A tyrosine that follows a pair of glutamates is the landmark of this site on a bacterial (S)-ureidoglycine aminohydrolase cupin domain-containing protein. The binder is a nanobody that meets the site mainly through its CDR2 and CDR3 loops. All structures and outcomes here come from computer prediction, and none has been tested in the laboratory.

Target sequence: MPVEKIVTLEQSEPVSRTSGPKPNPKSGEPFTNNVTYFDHSSGNFKAGTWDCTAGSWEHNHPKLEFCYIVEGSVKIIEEDSGVTHVYNKGDSFVVPKGTRVTWVVEEYAKKLFVSAAHLEGL

Starting nanobody: QVQLQESGGGLVQAGGSLRLSCAASGRTDSIKIMGWFRQAPGKEREFVAAVLRKYPAPYNADSVKGRFTISRDNAKNTVSLQMNSLKPEDTAVYYCAATKKFSVPLSDYDYWGQGTQVTVSS

Residues are numbered sequentially along each chain, without an antibody numbering scheme. Each step mutates the running best, initially the starting nanobody, and is compared with it. Both chains have a position 108, and the mutated residues are always the nanobody's.

Step 1. What follows from isoleucine in place of Tyr55 and arginine in place of Tyr59, both in CDR2? Tyr55 lies against the target's Glu71, Glu107 and Tyr108 and hydrogen-bonds to Glu107. Tyr59 covers the target's Phe31, Asn33 and Thr53.

Result: Predicted affinity falls sharply, and the starting design stays. No reliable pose emerges. Losing two broad aromatic side chains probably removes much of the packing, though their shares cannot be separated.

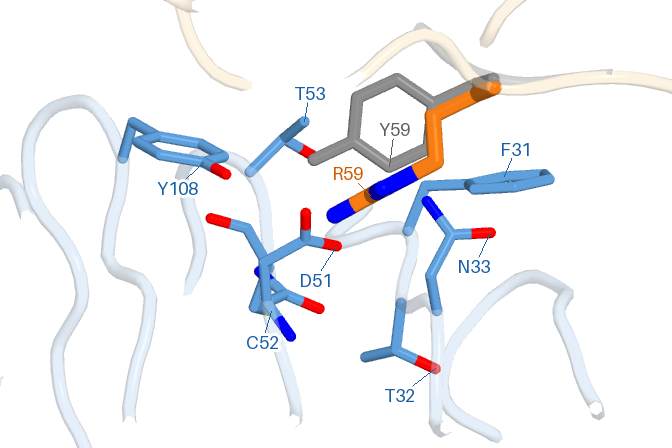
Arginine in place of Tyr59, laid onto the earlier pose near target Phe31, Asn33 and Thr53, with the old side chain gray, the new one orange and target residues blue. Dashes in these pictures mark polar contacts in a single prediction; the text goes by what most predictions agree on, which may be fewer bonds.

Step 2. How does lysine fare in place of Ser103? This CDR3 serine hydrogen-bonds to the backbone of target Glu29.

Result: Predicted binding is weaker, and the serine stays. The variant cannot be placed with confidence. A short hydroxyl side chain may suit this close approach better than a long charged one.

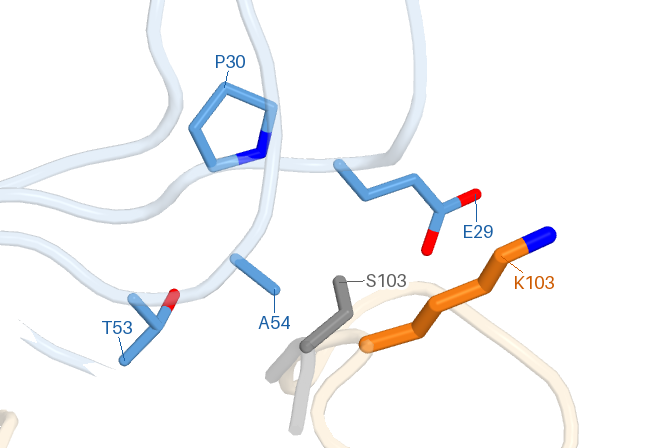
Lysine in place of Ser103, with target Glu29, Pro30, Thr53 and Ala54.

Step 3. What happens with arginine in place of Tyr55 and threonine in place of Pro105? Tyr55 sits against target Glu71, Glu107 and Tyr108, while Pro105 in CDR3 only grazes target Glu29.

Result: The pair is predicted to be very damaging and is dropped. The pose is uncertain. Arginine could complement the glutamates, but charge may be a poor substitute for the ring, and the threonine may also contribute.

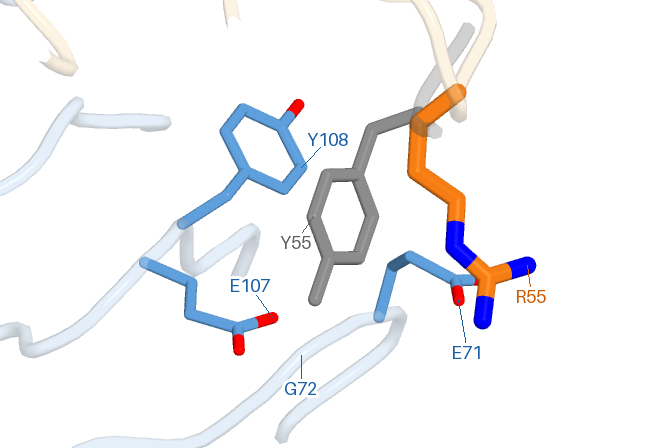
Arginine in place of Tyr55, laid onto the earlier pose near target Glu71, Glu107 and Tyr108.

Step 4. What comes of tyrosine in place of Phe102 and tyrosine in place of Asp108, both in CDR3? Phe102 rests on target Glu107, and Asp108 has no lasting contact.

Result: Predicted affinity rises, and this becomes the running best. Tyr102 still rests on Glu107 and adds a backbone-to-backbone hydrogen bond with target Ala54. The nanobody's new Tyr108 reaches target Glu29, while its Val104 leaves target Thr53. The added contacts may help, as may removing a negative charge near Glu29, but neither mutation can be credited alone.

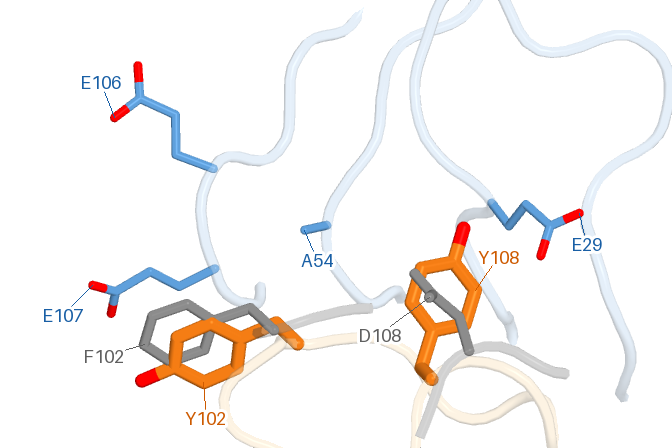
Tyrosines in place of Phe102 and Asp108, with target Glu29, Ala54 and Glu107.

Step 5. What is the effect of aspartate in place of Tyr102? The tyrosine lies on target Glu107, and its backbone bonds to that of target Ala54.

Result: Predicted binding is far weaker, so Tyr102 remains. No dependable pose is found. Aspartate gives up the ring and probably brings a repelling charge near target Glu106 and Glu107.

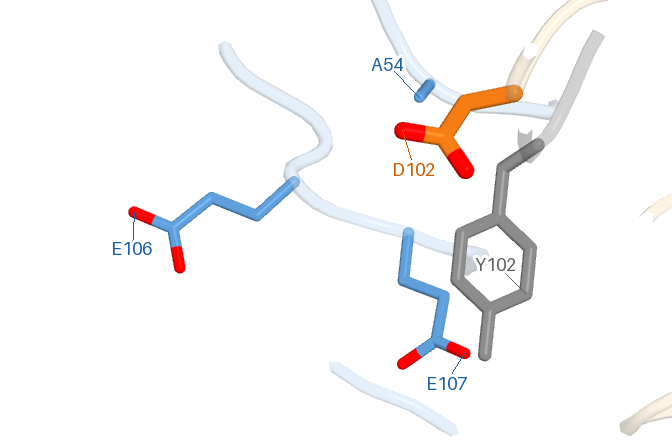
Aspartate in place of Tyr102, with target Ala54, Glu106 and Glu107.

Step 6. How does CDR2 respond to phenylalanine in place of Leu52 and glutamate in place of Tyr55? Both original residues touch the target's Tyr108, and Tyr55 hydrogen-bonds to its Glu107.

Result: These mutations are predicted to impair binding severely and are discarded. The pose is unresolved, but glutamate would face an acidic patch, and phenylalanine might crowd the target's tyrosine.

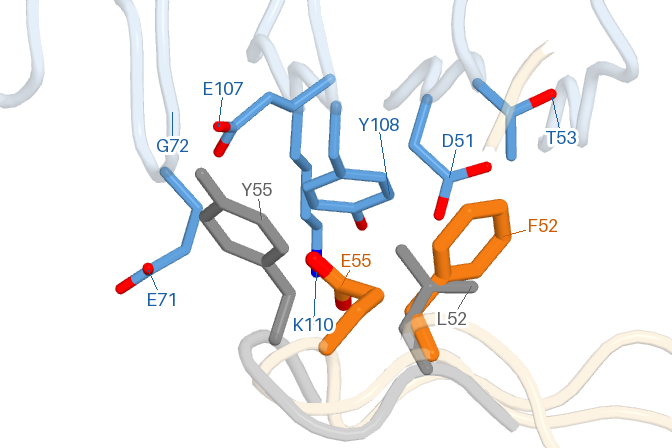
Glutamate in place of Tyr55 and phenylalanine in place of Leu52, laid onto the earlier pose near target Glu71, Glu107 and Tyr108.

Step 7. What does leucine do in place of the nanobody's Tyr108, which leans on target Glu29?

Result: Predicted affinity falls, and the tyrosine is retained. Leucine makes no lasting contact, although the nanobody's Leu106 gains a backbone hydrogen bond to Glu29 and touches target Phe31. Position 108 seems to need a longer side chain with a polar end to engage the glutamate.

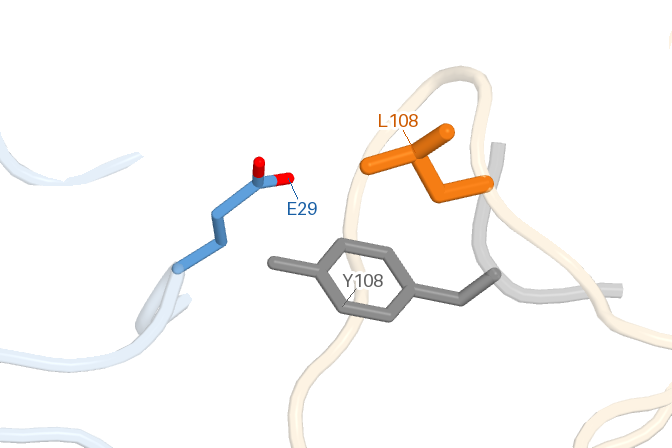
Leucine in place of the nanobody's Tyr108, with target Glu29.

Step 8. What follows from proline in place of Leu52, leucine in place of Lys54 and phenylalanine in place of Tyr55? Leu52 and Tyr55 touch target Tyr108, while Lys54 forms a salt bridge and Tyr55 a hydrogen bond with target Glu107.

Result: The set is predicted to diminish binding greatly and is not kept. No trustworthy pose appears. The new side chains can make neither polar link to Glu107, and proline may also distort the loop.

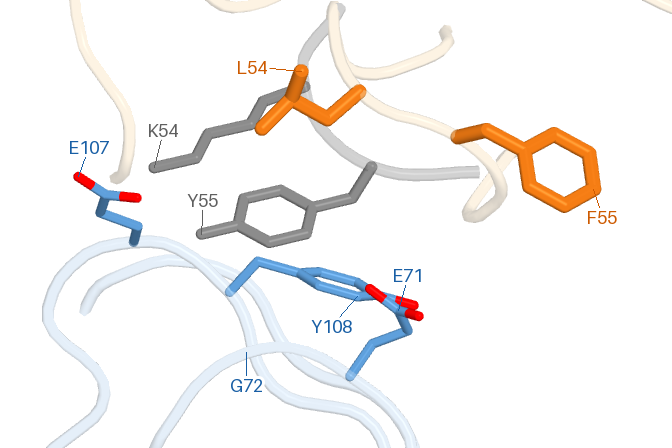
Phenylalanine in place of Tyr55 and leucine in place of Lys54, laid onto the earlier pose near target Glu71, Glu107 and Tyr108.

Step 9. What happens with threonine in place of Pro58, glycine in place of Lys100 and alanine in place of Pro105? The backbone of Pro58 hydrogen-bonds to target Asn33, Lys100 in CDR3 has no lasting contact, and Pro105 brushes target Glu29.

Result: The combination is predicted to boost binding greatly and becomes the running best. Thr58 keeps the backbone bond, and Gly100 stays out of contact. Ala105 settles against Glu29, and the nanobody's Ser103 regains its bond to that residue's backbone. Removing two prolines and adding a glycine may let the loops fit more closely, but no single cause is isolated.

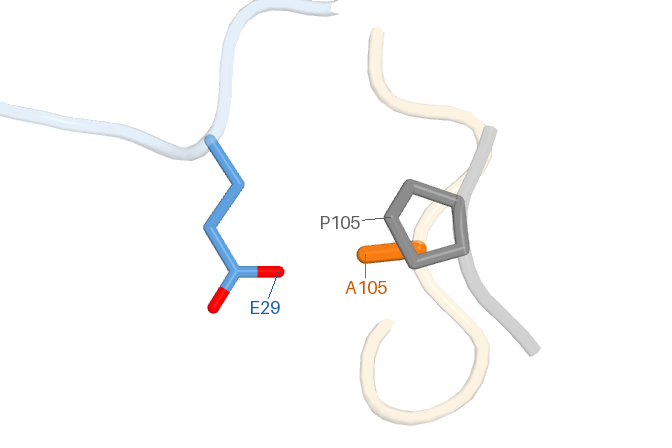
Alanine in place of Pro105, with target Glu29.

Step 10. How do methionine in place of Tyr102 and tryptophan in place of Val104 fare? Tyr102 touches target Glu107 and Ala54, sharing a backbone hydrogen bond with the latter, and Val104 touches target Phe31.

Result: Predicted affinity drops steeply, and both are rejected. Met102 keeps only the Glu107 contact, while Trp104 spans Phe31 and target Thr53. The nanobody's Tyr108 gains a hydrogen bond to target Glu29, but its Thr58 loses the bond to target Asn33, and its Tyr59 loses target Asp51 and Thr53. Its framework Lys65 also nears the like-charged target Arg17. The bulky tryptophan may displace CDR2, though the lost tyrosine could matter as much.

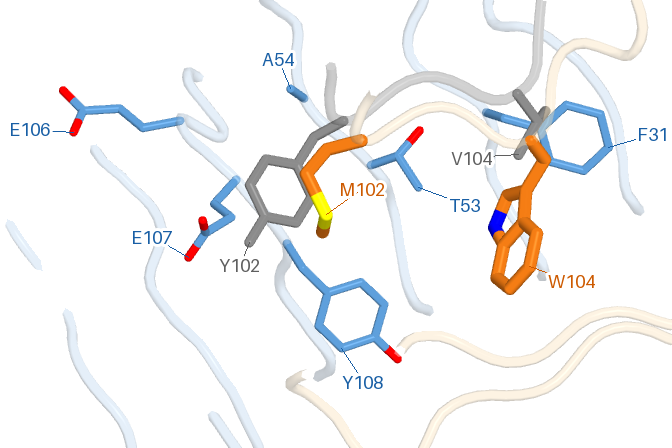
Methionine in place of Tyr102 and tryptophan in place of Val104, with target Phe31, Thr53, Ala54 and Glu107.

Step 11. What is the effect of arginine in place of the nanobody's Tyr108, which lies against target Glu29?

Result: The mutation is predicted to be advantageous and joins the running best. Arginine keeps the packing and adds a salt bridge with Glu29, while the nanobody's Ser103 switches its hydrogen bond from that glutamate's backbone to its side chain. Reach combined with opposite charge probably explains the gain.

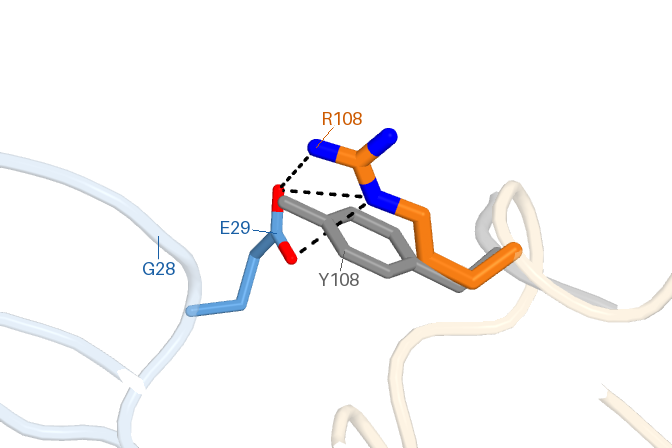
Arginine in place of the nanobody's Tyr108, with target Gly28 and Glu29.

Step 12. What comes of histidine in place of Pro56 and threonine in place of Tyr59? Pro56 rests on target Glu71. Tyr59 covers target Phe31, Asn33 and Thr53 and hydrogen-bonds to target Asp51.

Result: Predicted binding is much weaker, leaving the running best unchanged. The nanobody shifts, His56 has no lasting contact, Thr59 keeps only Phe31, and Thr58 loses its bond to Asn33. Threonine looks too short to span the tyrosine's patch, although the proline's loss may share the blame.

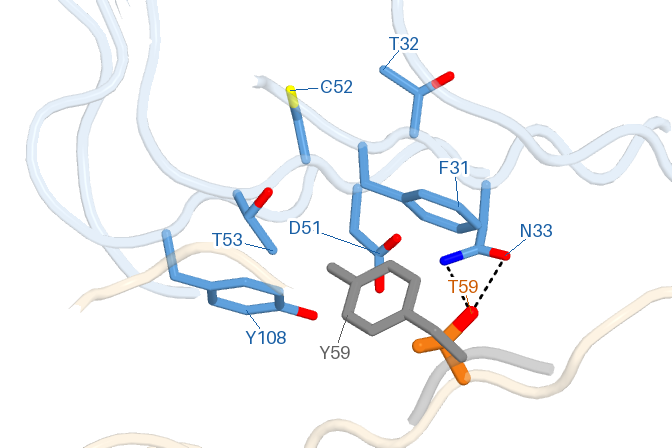
Threonine in place of Tyr59, with target Phe31, Asn33, Asp51 and Thr53.

Step 13. What happens with tyrosine in place of Leu52, isoleucine in place of Pro56 and arginine in place of Tyr102? The original residues touch target Tyr108, Glu71 and Glu107 respectively, and Tyr102 has its backbone bond to target Ala54.

Result: Together they are predicted to be highly damaging and are dropped. With no credible pose and both loops altered, the cause stays open.

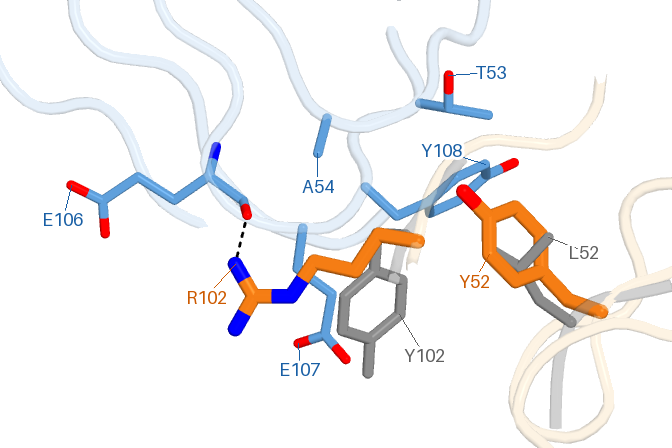
Arginine in place of Tyr102 and tyrosine in place of Leu52, with target Ala54, Glu107 and Tyr108.

Step 14. How does the design respond to lysine in place of Leu52, tyrosine in place of Lys54 and arginine in place of Tyr59? Leu52 touches target Tyr108, Lys54 pairs with target Glu107, and Tyr59 covers the patch around target Phe31 and bonds to target Asp51.

Result: Predicted affinity falls a long way, and none is carried forward. The pose is uncertain. Added positive charge apparently cannot make up for the loss of the original packing and salt bridge.

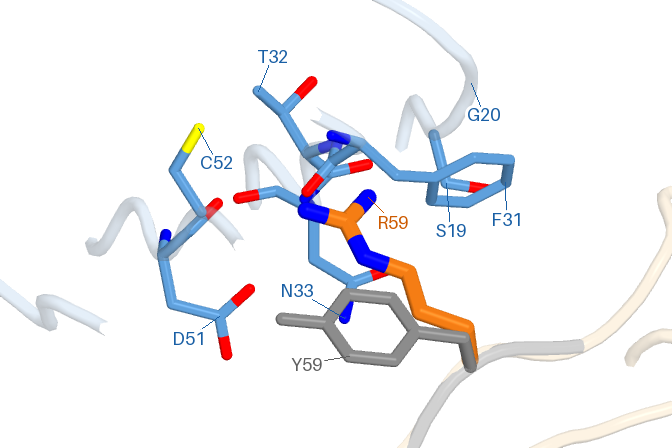
Arginine in place of Tyr59, laid onto the earlier pose near target Phe31, Asn33 and Asp51.

Step 15. What does asparagine do in place of Ser103, which hydrogen-bonds to target Glu29?

Result: It is predicted to impair binding markedly, so serine stays. Asn103 touches target Ala54 and makes no bond to Glu29, and the nanobody's Tyr59 loses its bond to target Asp51. Even a modestly larger polar side chain seems to fit poorly here.

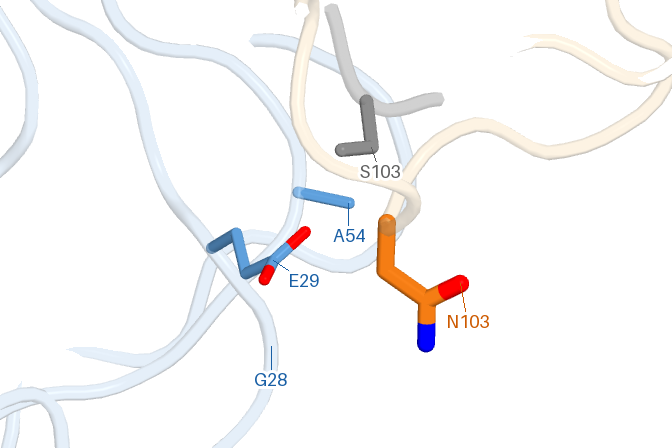
Asparagine in place of Ser103, with target Gly28, Glu29 and Ala54.

Step 16. What follows from asparagine in place of Pro56 and valine in place of Ala57? These CDR2 neighbours touch target Glu71 and Tyr108 respectively.

Result: The pair is predicted to diminish binding and is set aside. Val57 still meets the target's tyrosine, but Asn56 loses Glu71. The nanobody's Leu52 gains target Thr53, while its Thr58 loses the bond to target Asn33. The compact original pair may hold the loop in a better shape.

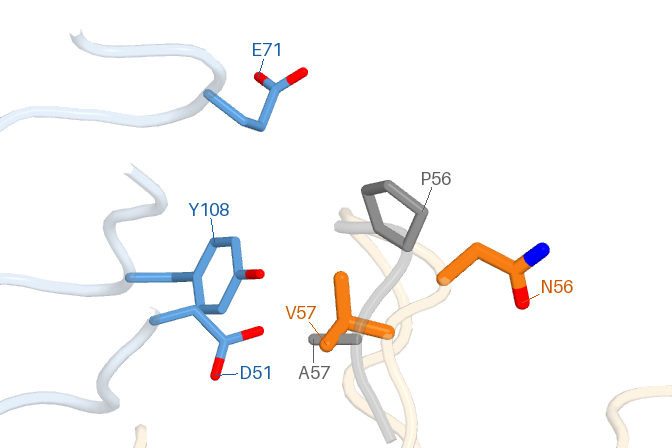
Valine in place of Ala57 and asparagine in place of Pro56, with target Asp51, Glu71 and Tyr108.

Step 17. How does lysine in place of Ser103 fare now that the serine bonds to the side chain of target Glu29?

Result: Predicted binding is far weaker, and serine is retained. Lys103 lies against Glu29 without bonding to it, and the nanobody's Arg108 and Ala105 lose their salt bridge and packing there. Its Tyr59 loses the bond to target Asp51, while Val104 gains target Thr53 and Ala105 gains target Phe31. Lysine probably crowds out better partners for the glutamate.

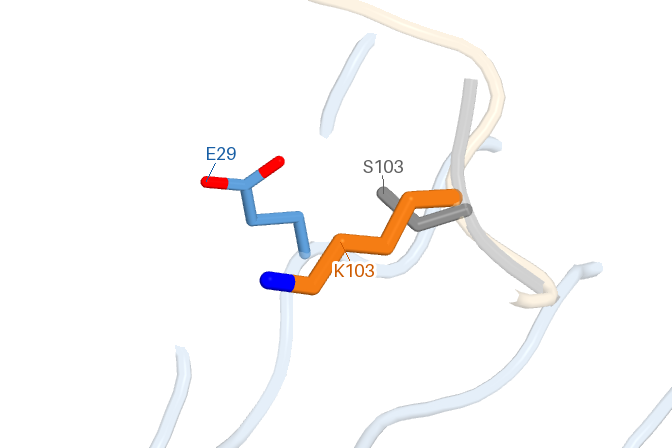
Lysine in place of Ser103, with target Glu29.

Step 18. What comes of glycine in place of Tyr55, isoleucine in place of Tyr102 and arginine in place of Val104? Tyr55 touches target Glu71, Glu107 and Tyr108 and bonds to Glu107. Tyr102 meets target Glu107 and Ala54, and Val104 touches target Phe31.

Result: Predicted affinity falls heavily, and the running best stands. No convincing pose forms, plausibly because both rings around Glu107 are gone and a charge replaces a hydrophobic contact.

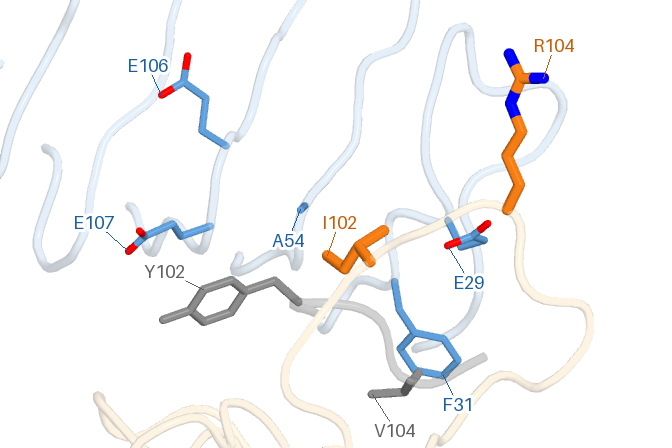
Isoleucine in place of Tyr102 and arginine in place of Val104, laid onto the earlier pose near target Phe31, Ala54 and Glu107.

The best design overall comes from step 11 and carries Thr58, Gly100, Tyr102, Ala105 and Arg108. Its predicted binding is far stronger than that of the starting nanobody, and its interface is modelled with confidence.

Final nanobody: QVQLQESGGGLVQAGGSLRLSCAASGRTDSIKIMGWFRQAPGKEREFVAAVLRKYPATYNADSVKGRFTISRDNAKNTVSLQMNSLKPEDTAVYYCAATGKYSVALSRYDYWGQGTQVTVSS

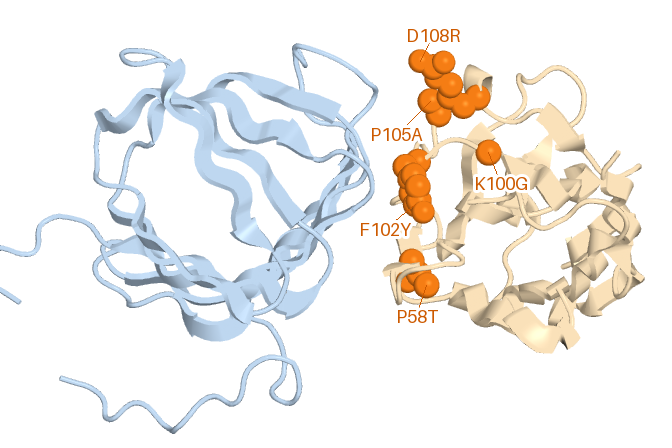
The final complex, with the target pale blue, the nanobody pale orange and side chains that differ from the start as orange spheres.

Around the target's Glu71, Glu107 and Tyr108, the predictions favor tyrosines at nanobody positions 55 and 102, a lysine at 54 for the salt bridge, and compact packing from Leu52, Pro56 and Ala57. Over the target's Phe31, Asn33, Asp51 and Thr53, they favor the nanobody's Tyr59, which offers both a ring and a hydroxyl, supported by Val104 and the backbone of Thr58. Framework Lys65 adds a hydrogen bond to target Ser19. The CDR2 positions and Val104 were only mutated in combinations, so their individual preferences are less certain.

At target Glu29, the predictions favor a small serine at nanobody position 103 and a long, positive arginine at 108. Alanine at 105 also fits there, having arrived together with Thr58 and Gly100. They disfavor acidic side chains facing the glutamates, larger residues at 103, leucine at 108, and trading the interface tyrosines at 55, 59 or 102 for smaller or charged residues.